Antibody side chains at the repeat surface of leucine-rich repeat-containing protein 6

The site on leucine-rich repeat-containing protein 6 is chemically mixed. Its strands expose tyrosine and aliphatic side chains next to charged ones, and the adjoining loops add histidines, amides and carboxylates. An antibody Fv has to cover the nonpolar patches while compensating the polar groups it strips of water. All structures and binding effects here are predictions from modelled interfaces, and none is measured.

Target sequence: MVRITEDMVRKRSEHNEMQISTLEEISLHQQDIERLEYLDKWCRDLKILYLQSNLIPKIENVGRLKKLEYINLALNNVEKIENLEGCESLKKLDLTVNFVGELTSVESLKGLYNFREL

Starting Fv: VH: QVQLQESGPGLVKPSETLSLTCTVSGGSISNHYLSWIRQPPGKGLEWIGYIFEERFPVYNPSLKSRVTISVDTAKNQFSLNLNSVTAADTAVYYCARDNLKRGRGGRYTYVMSVWGQGTPVTVSS VL: DIVMTQSPLSLPVTPGEPASMSCRSSQSLVNRLGENFLDWYLQKPGQSPQLLIYLASNRASGVSDRFSGSGSGTNFTLKISRVEAEDVGVYYCMQHRQEPRTFGPGTKVDIK

Here is the predicted structure of the unmutated complex.
Amino acid sequence: MVRITEDMVRKRSEHNEMQISTLEEISLHQQDIERLEYLDKWCRDLKILYLQSNLIPKIENVGRLKKLEYINLALNNVEKIENLEGCESLKKLDLTVNFVGELTSVESLKGLYNFREL
Amino acid sequence: QVQLQESGPGLVKPSETLSLTCTVSGGSISNHYLSWIRQPPGKGLEWIGYIFEERFPVYNPSLKSRVTISVDTAKNQFSLNLNSVTAADTAVYYCARDNLKRGRGGRYTYVMSVWGQGTPVTVSS
Amino acid sequence: DIVMTQSPLSLPVTPGEPASMSCRSSQSLVNRLGENFLDWYLQKPGQSPQLLIYLASNRASGVSDRFSGSGSGTNFTLKISRVEAEDVGVYYCMQHRQEPRTFGPGTKVDIK
Repeated sequence: MVRITEDMVRKRSEHNEMQISTLEEISLHQQDIERLEYLDKWCRDLKILYLQSNLIPKIENVGRLKKLEYINLALNNVEKIENLEGCESLKKLDLTVNFVGELTSVESLKGLYNFREL
Repeated sequence: QVQLQESGPGLVKPSETLSLTCTVSGGSISNHYLSWIRQPPGKGLEWIGYIFEERFPVYNPSLKSRVTISVDTAKNQFSLNLNSVTAADTAVYYCARDNLKRGRGGRYTYVMSVWGQGTPVTVSS
Repeated sequence: DIVMTQSPLSLPVTPGEPASMSCRSSQSLVNRLGENFLDWYLQKPGQSPQLLIYLASNRASGVSDRFSGSGSGTNFTLKISRVEAEDVGVYYCMQHRQEPRTFGPGTKVDIK
């Protein structure tokens, strides 16, 4: 199971020995990531998060990313739009080529004042 | 039909910057990986790097200190700058775009499927 | 970096006969879902490379069914069931399993 690690975040952001807690943007595309986790603890200042072409089955562990404006989850295994209620700054979500099939899954977006693009 | 066309000077002096532009027609550059590749005379292909959505370029480590790839979304173009060139940088330069292709189990994967025709660049005094 | 090798580097062929070439990678190109991130390109004389086979075994649009790709992990094969004169050129494999993307040195196919 490939999981997100601090080392992966440091290498992909070129923050090898630096503090990642203030990181505002990162691309973790095509890292074979199987679970969305840890970024809500390590990188709370994230505004832009690219995760395309991974193996993520569920949107989770992102609600503490209060500054997150854009998340790209294209080409993953996501089945529901859920657990985004806490992403208060979210403006855009890309779920191109996933498995989203439930109309009720969009309810997590209803309270997002700034959301404009799905 | 998506078409890619490289443009730029064919002759560059040593120590100067090589600047090329790829113009995309018949399709979008948004949500696509956009690559530059080169081929020295009589030699194989070398991937220079790519960019996705105007940010997060990735460069071949062999060139990373000298290369910049950028996107101009308004013009539907992306560009290559290679600093401090030498005769070793003489090559045909190609641009390419990934497209989504259906693979195993019906899953889609980005594949570098559309190439420009290439533009020769000579580095010489 | 994943090092790609190809064999043979030169492949003289007789029209009408089958041909085969191989590509090897220094690391596995398969992901956990069994997809192999290995593509084949043909560069005909004086032309840019064109996609021939993607993801090890899928023919690109417009490519003759005389071409087939196979293999997994670190060993891949491209076969031509009946060579035609238009098949002359250099065949490159390329991995996109990880960055940087890397090409093999090519197999040059010529009429003998």

Heavy- and light-chain residues carry the prefixes H: and L:, and target residues have none. Numbering runs sequentially along each chain. Each design is made from, and compared with, the parent sequence, meaning the best one so far.

Design 1. L:L33A shortens a CDR-L1 leucine that rests against target L55. Our model estimates that the change boosts binding. The alanine only grazes L55, while its neighbor L:R32 gains contact with V2 and D32. The smaller side chain may leave room for the arginine to settle against the target. This design becomes the parent sequence.

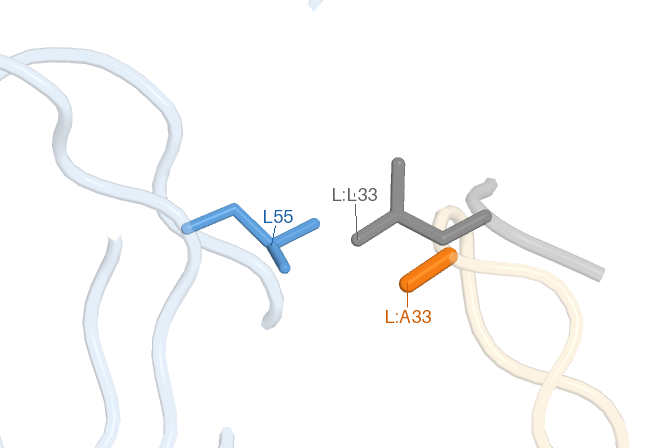
L:L33A beside target L55, with the old side chain gray, the new one orange and target residues blue. These views use one predicted model apiece and draw its polar contacts as dashes; some don't hold up in repeat predictions, and the text doesn't count them.

Design 2. H:R55M + H:F56Y + H:V58I alters CDR-H2. H:R55 forms a salt bridge with E25 and touches I48, H:F56 lies across E25, I26, S27, I48 and Y50, and H:V58 has no stable partner. The combination is predicted to raise affinity for the target. The methionine now lies against H29 and Y50, the tyrosine meets H15 and makes a backbone hydrogen bond with E25, and the isoleucine brushes R12, S27 and H29. Nearby, H:E53 loses its hydrogen bond to Y50 but has one to Y70. The rearranged loop seems to fit well enough to offset the lost salt bridge, though no single change can be credited. All three are carried forward.

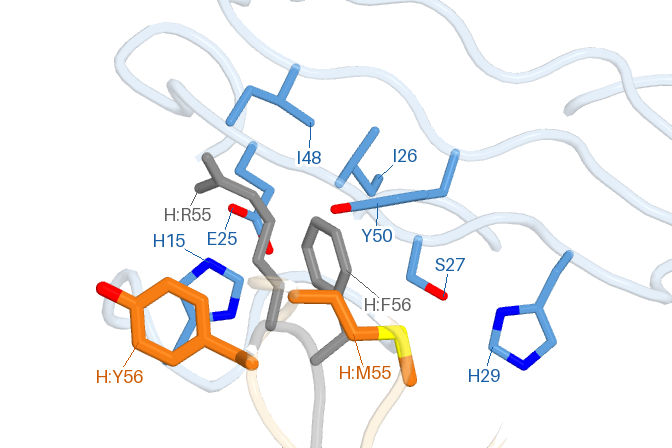
H:F56Y and H:R55M with target H15, E25, I26, S27, H29, I48 and Y50.

Design 3. H:F52L + H:L100G + H:R107N replaces a CDR-H2 ring that covers Y50 and Q52, a CDR-H3 leucine that touches L75, and a CDR-H3 arginine hydrogen-bonded to N77. This variant is expected to bind much less avidly than the parent sequence. The model cannot place it reliably, so there are no new contacts to read. Shrinking side chains in both loops may remove too much interface, and glycine could also loosen CDR-H3. The changes are dropped.

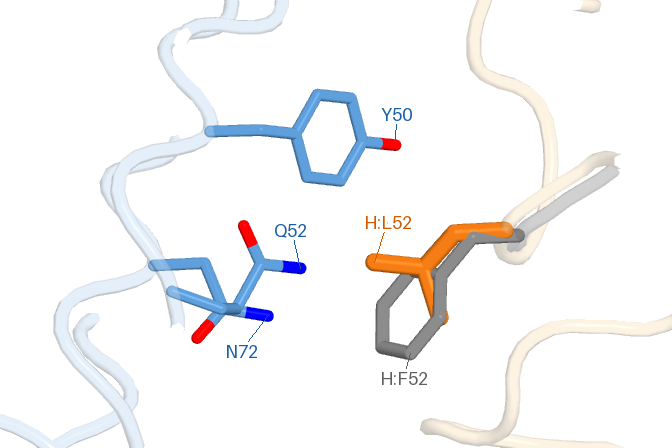
H:F52L near target Y50, Q52 and N72.

Design 4. H:Y110E puts a carboxylate in place of the CDR-H3 tyrosine that leans on L75. By our model's estimate, binding falls sharply. The glutamate finds no lasting partner, and H:E53 loses its packing against Y50 and Y70. A charged group is probably a poor substitute for a ring beside an exposed leucine, and the disturbance appears to reach CDR-H2. H:Y110 stays.

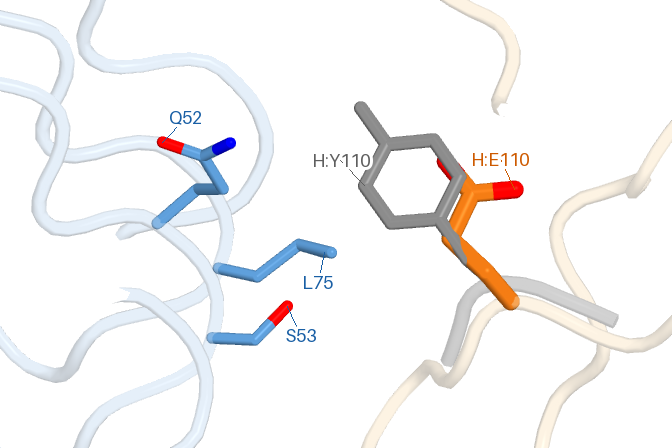
H:Y110E near target Q52, S53 and L75.

Design 5. H:Y33F + H:E54Q removes a hydroxyl and a negative charge. H:Y33, in CDR-H1, sits against H29 and hydrogen-bonds to Q52, while H:E54, in CDR-H2, lightly contacts E25 and Y50. The pair is predicted to improve affinity. The phenylalanine keeps H29 but gives up the hydrogen bond, and H:Y110 now reaches Q52. The glutamine settles against I48 and forms a backbone hydrogen bond with Y50. H:E53 loses some packing on Y70 but no longer lies close to the like charge of D94. Less repulsion from target carboxylates is a plausible reason, although the two changes are not separated here. Both enter the parent sequence.

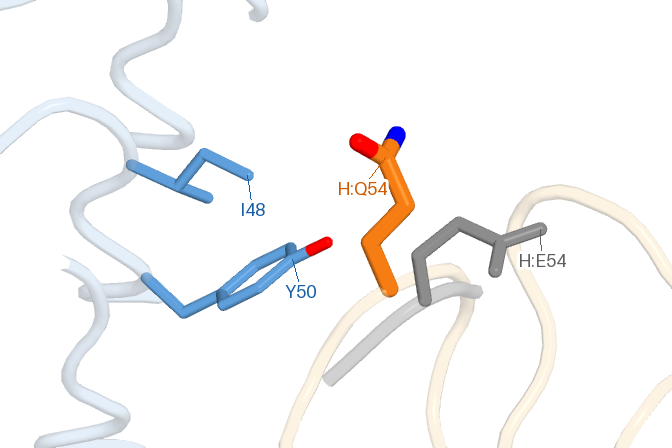
H:E54Q with target I48 and Y50.

Design 6. H:M55Y + H:Y108I + L:R32L spans three loops. In the current parent sequence, H:M55 contacts S27 and Y50, and H:Y108 contacts V97. L:R32 lies along V2, D32 and E34, with a backbone hydrogen bond to D32 and a salt bridge to E34. The variant is expected to bind far less avidly than the parent sequence. The new tyrosine touches I48, Y50 and Y70, the isoleucine touches L75 and V97, and the leucine keeps the arginine's neighbors and adds L55. H:E53 even gains a salt bridge with K92. However, the E34 salt bridge disappears, H:F52 leaves Q52, and H:Q54 loses its hold on I48 and Y50. These losses may outweigh the added packing, but the cost cannot be assigned to one change. None is kept.

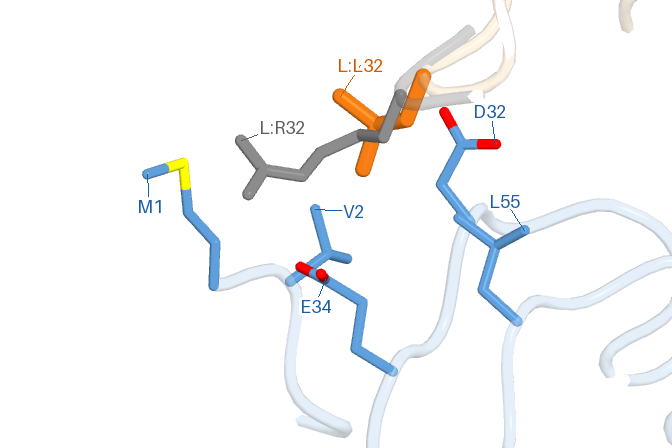
L:R32L among target M1, V2, D32, E34 and L55.

Design 7. H:F33L exchanges the ring against H29 for a branched aliphatic side chain. Our model estimates that this diminishes binding. The leucine still touches H29, and H:I58 gains contact with R12, so the contacts alone do not explain the decline. A flat ring may simply fit the imidazole better. The phenylalanine remains.

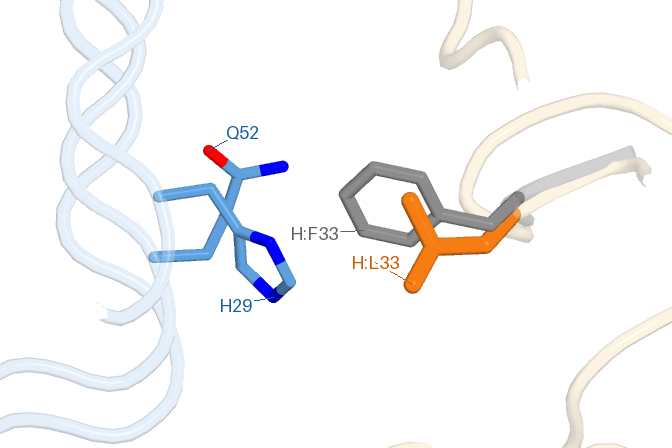
H:F33L beside target H29 and Q52.

Design 8. H:F33H + H:L100F + H:R107F places new rings at the positions that meet H29, L75 and N77, respectively. The set is predicted to compromise affinity severely. The histidine contacts H29 and Q52, and H:F100 spreads over L75, T96 and V97, but H:F107 only skims L55 and cannot replace the hydrogen bond to N77. In CDR-H2, H:Q54 leaves I48, H:M55 leaves S27, and H:E53 again approaches D94. The lost polar contact and renewed repulsion could both contribute. The parent sequence is unchanged.

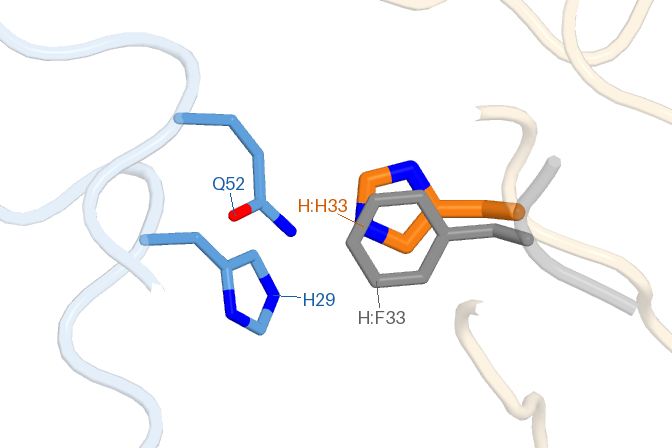
H:F33H beside target H29 and Q52.

Design 9. H:F52R + H:M55L + H:R107N replaces the ring on Y50 and Q52, the methionine on S27 and Y50, and the arginine bonded to N77. This variant is predicted to bind far more weakly than the parent sequence. No dependable binding geometry emerges. As in design 3, H:F52 and H:R107 are lost together, which hints that at least one matters, but each design also carries a third change. These changes are discarded.

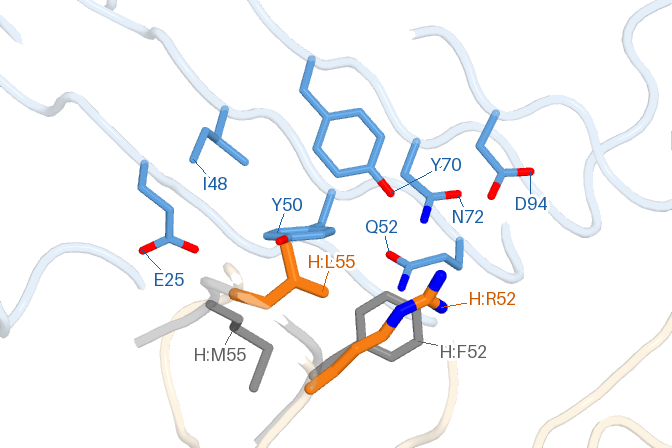
H:M55L and H:F52R, laid onto the earlier design's pose, near target E25, I48, Y50, Q52, Y70, N72 and D94.

Design 10. H:F33Y + H:R107K restores the hydroxyl on the ring against H29 and swaps the arginine at N77 for another cation. Our model estimates weaker binding for the pair. The tyrosine recovers its hydrogen bond to Q52, and the lysine maintains one to N77, but H:Y110 loses Q52 and H:M55 loses S27. Together with design 5, this suggests that the hydroxyl at H:33 competes with H:Y110 for Q52, though the lysine may share the cost. Neither change is retained.

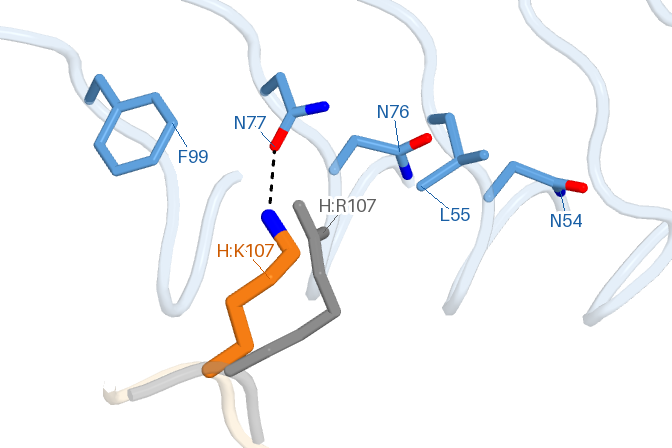
H:R107K near target N54, L55, N76, N77 and F99.

Design 11. H:Y56L replaces the tyrosine that touches H15 and makes a backbone hydrogen bond with E25. The change is predicted to reduce affinity greatly. The Fv shifts on the target, and the leucine ends up against I48, Y50 and Y70, with backbone hydrogen bonds to the tyrosines. H:F52 moves from Y50 and Q52 to A74 and L75, and H:E53 loses its bond to Y70. A large aromatic side chain here probably helps keep CDR-H2 in register. H:Y56 is kept.

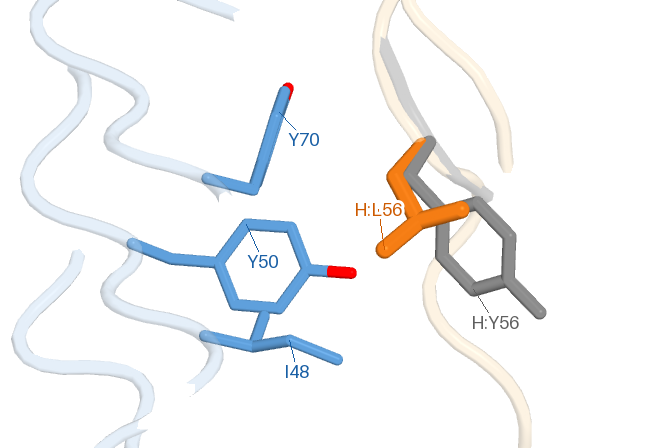
H:Y56L, with the old binder laid onto the new pose, beside target I48, Y50 and Y70.

Design 12. L:R32N shortens and neutralizes the arginine that contacts V2, hydrogen-bonds with D32 and pairs with E34. The variant is predicted to bind less avidly than the parent sequence. The asparagine retains only V2. This acidic loop appears to favor a long, positive side chain, consistent with the leucine of design 6, which has the nonpolar contacts but no charge. The arginine stays.

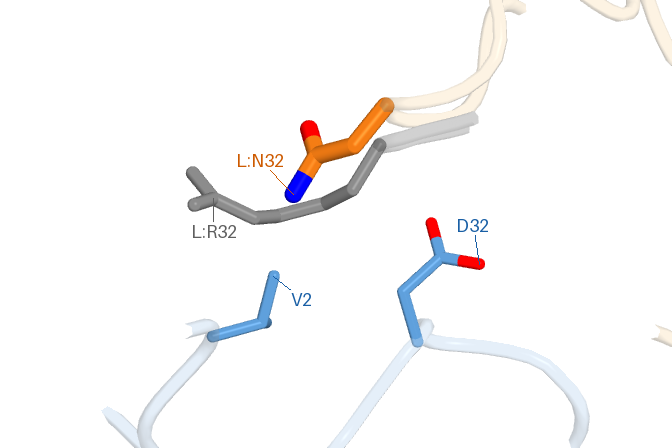
L:R32N, with the old binder laid onto the new pose, beside target V2 and D32.

Design 13. H:E53N + H:M55R replaces the glutamate that rests on Y50 and hydrogen-bonds to Y70, and returns the methionine on S27 and Y50 to its original arginine. Our model estimates a large loss of binding. The arginine regains its salt bridge with E25 and touches I48 and Y50, but the asparagine makes only glancing contact with Y50 and Y70. H:Q54 loses I48 and its bond to Y50, and H:Y56 trades its backbone bond with E25 for a bond to the R12 backbone. The salt bridge apparently cannot pay for this reorganization, whichever change drives it. Both are set aside.

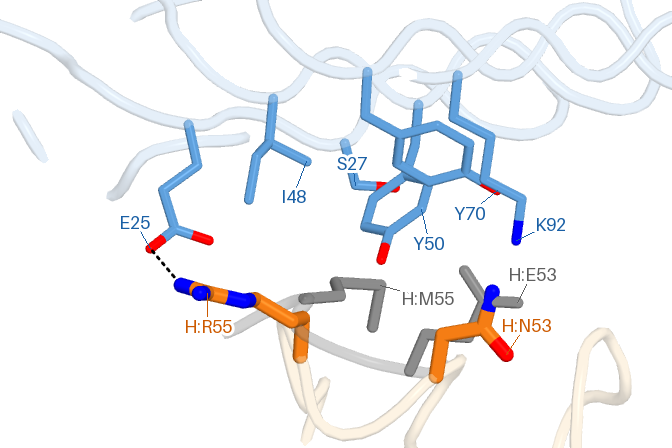
H:M55R and H:E53N with target E25, S27, I48, Y50, Y70 and K92.

Design 14. H:M55L, on its own, swaps the methionine against S27 and Y50 for a branched residue of similar size. The change is predicted to weaken affinity substantially. The leucine keeps those neighbors and adds E25 and I48, yet H:F52 loses Q52, H:Q54 loses I48, and the hydrogen bond from H:E53 moves from Y70 to Y50. The slim, flexible methionine may fit without displacing the rest of the loop, a reading that also suits the tyrosine and arginine variants. This change alone could account for much of the loss in design 9. H:M55 is retained.

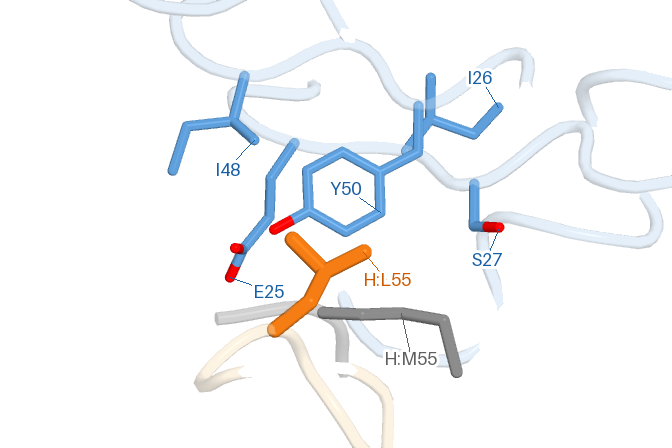
H:M55L among target E25, I26, S27, I48 and Y50.

The best sequence overall is design 5, carrying L:L33A + H:Y33F + H:E54Q + H:R55M + H:F56Y + H:V58I. Its interface is modelled with confidence, and it is predicted to bind far better than the starting Fv.

Final Fv: VH: QVQLQESGPGLVKPSETLSLTCTVSGGSISNHFLSWIRQPPGKGLEWIGYIFEQMYPIYNPSLKSRVTISVDTAKNQFSLNLNSVTAADTAVYYCARDNLKRGRGGRYTYVMSVWGQGTPVTVSS VL: DIVMTQSPLSLPVTPGEPASMSCRSSQSLVNRAGENFLDWYLQKPGQSPQLLIYLASNRASGVSDRFSGSGSGTNFTLKISRVEAEDVGVYYCMQHRQEPRTFGPGTKVDIK

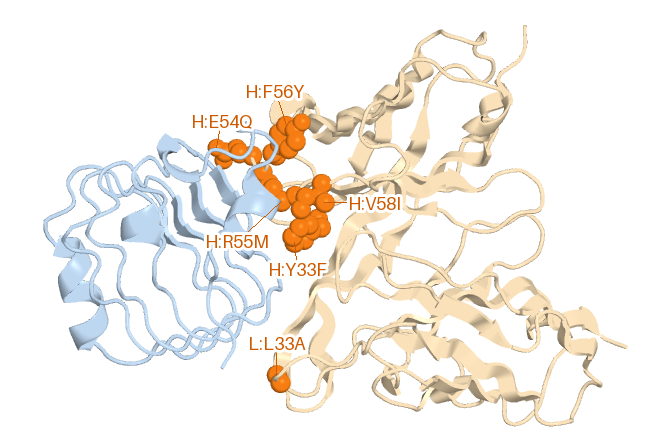
The whole final complex, with the target pale blue, the binder pale orange and side chains that differ from the start shown as orange spheres.

The predictions favor a binder that holds CDR-H2 closely against the strands around Y50, with unbranched methionine at H:55 and tyrosine at H:56 toward H15 and E25. They also favor phenylalanine at H:33 against H29 and tyrosine at H:110 over H29, Q52 and L75. In the light chain, the acidic D32 and E34 loop suits arginine at L:32, with a small alanine beside it at L:33.

Support is less direct for neutral H:Q54 at I48, H:E53 at Y70, H:F52 at Y50 and Q52, and H:L100, H:R107 and H:Y108 at L75, N77 and V97, because these change only in combinations. The modelled salt bridges from H:K64 to E14, L:R97 to D32 and L:E99 to R12, and the light-chain contacts with Q30, are never varied.

The predictions disfavor leucine at H:33, H:55 or H:56, a carboxylate at H:110, and a short neutral residue at L:32. On this surface, an added contact or salt bridge seems to be worth little when it comes with the displacement of neighboring CDR-H2 residues.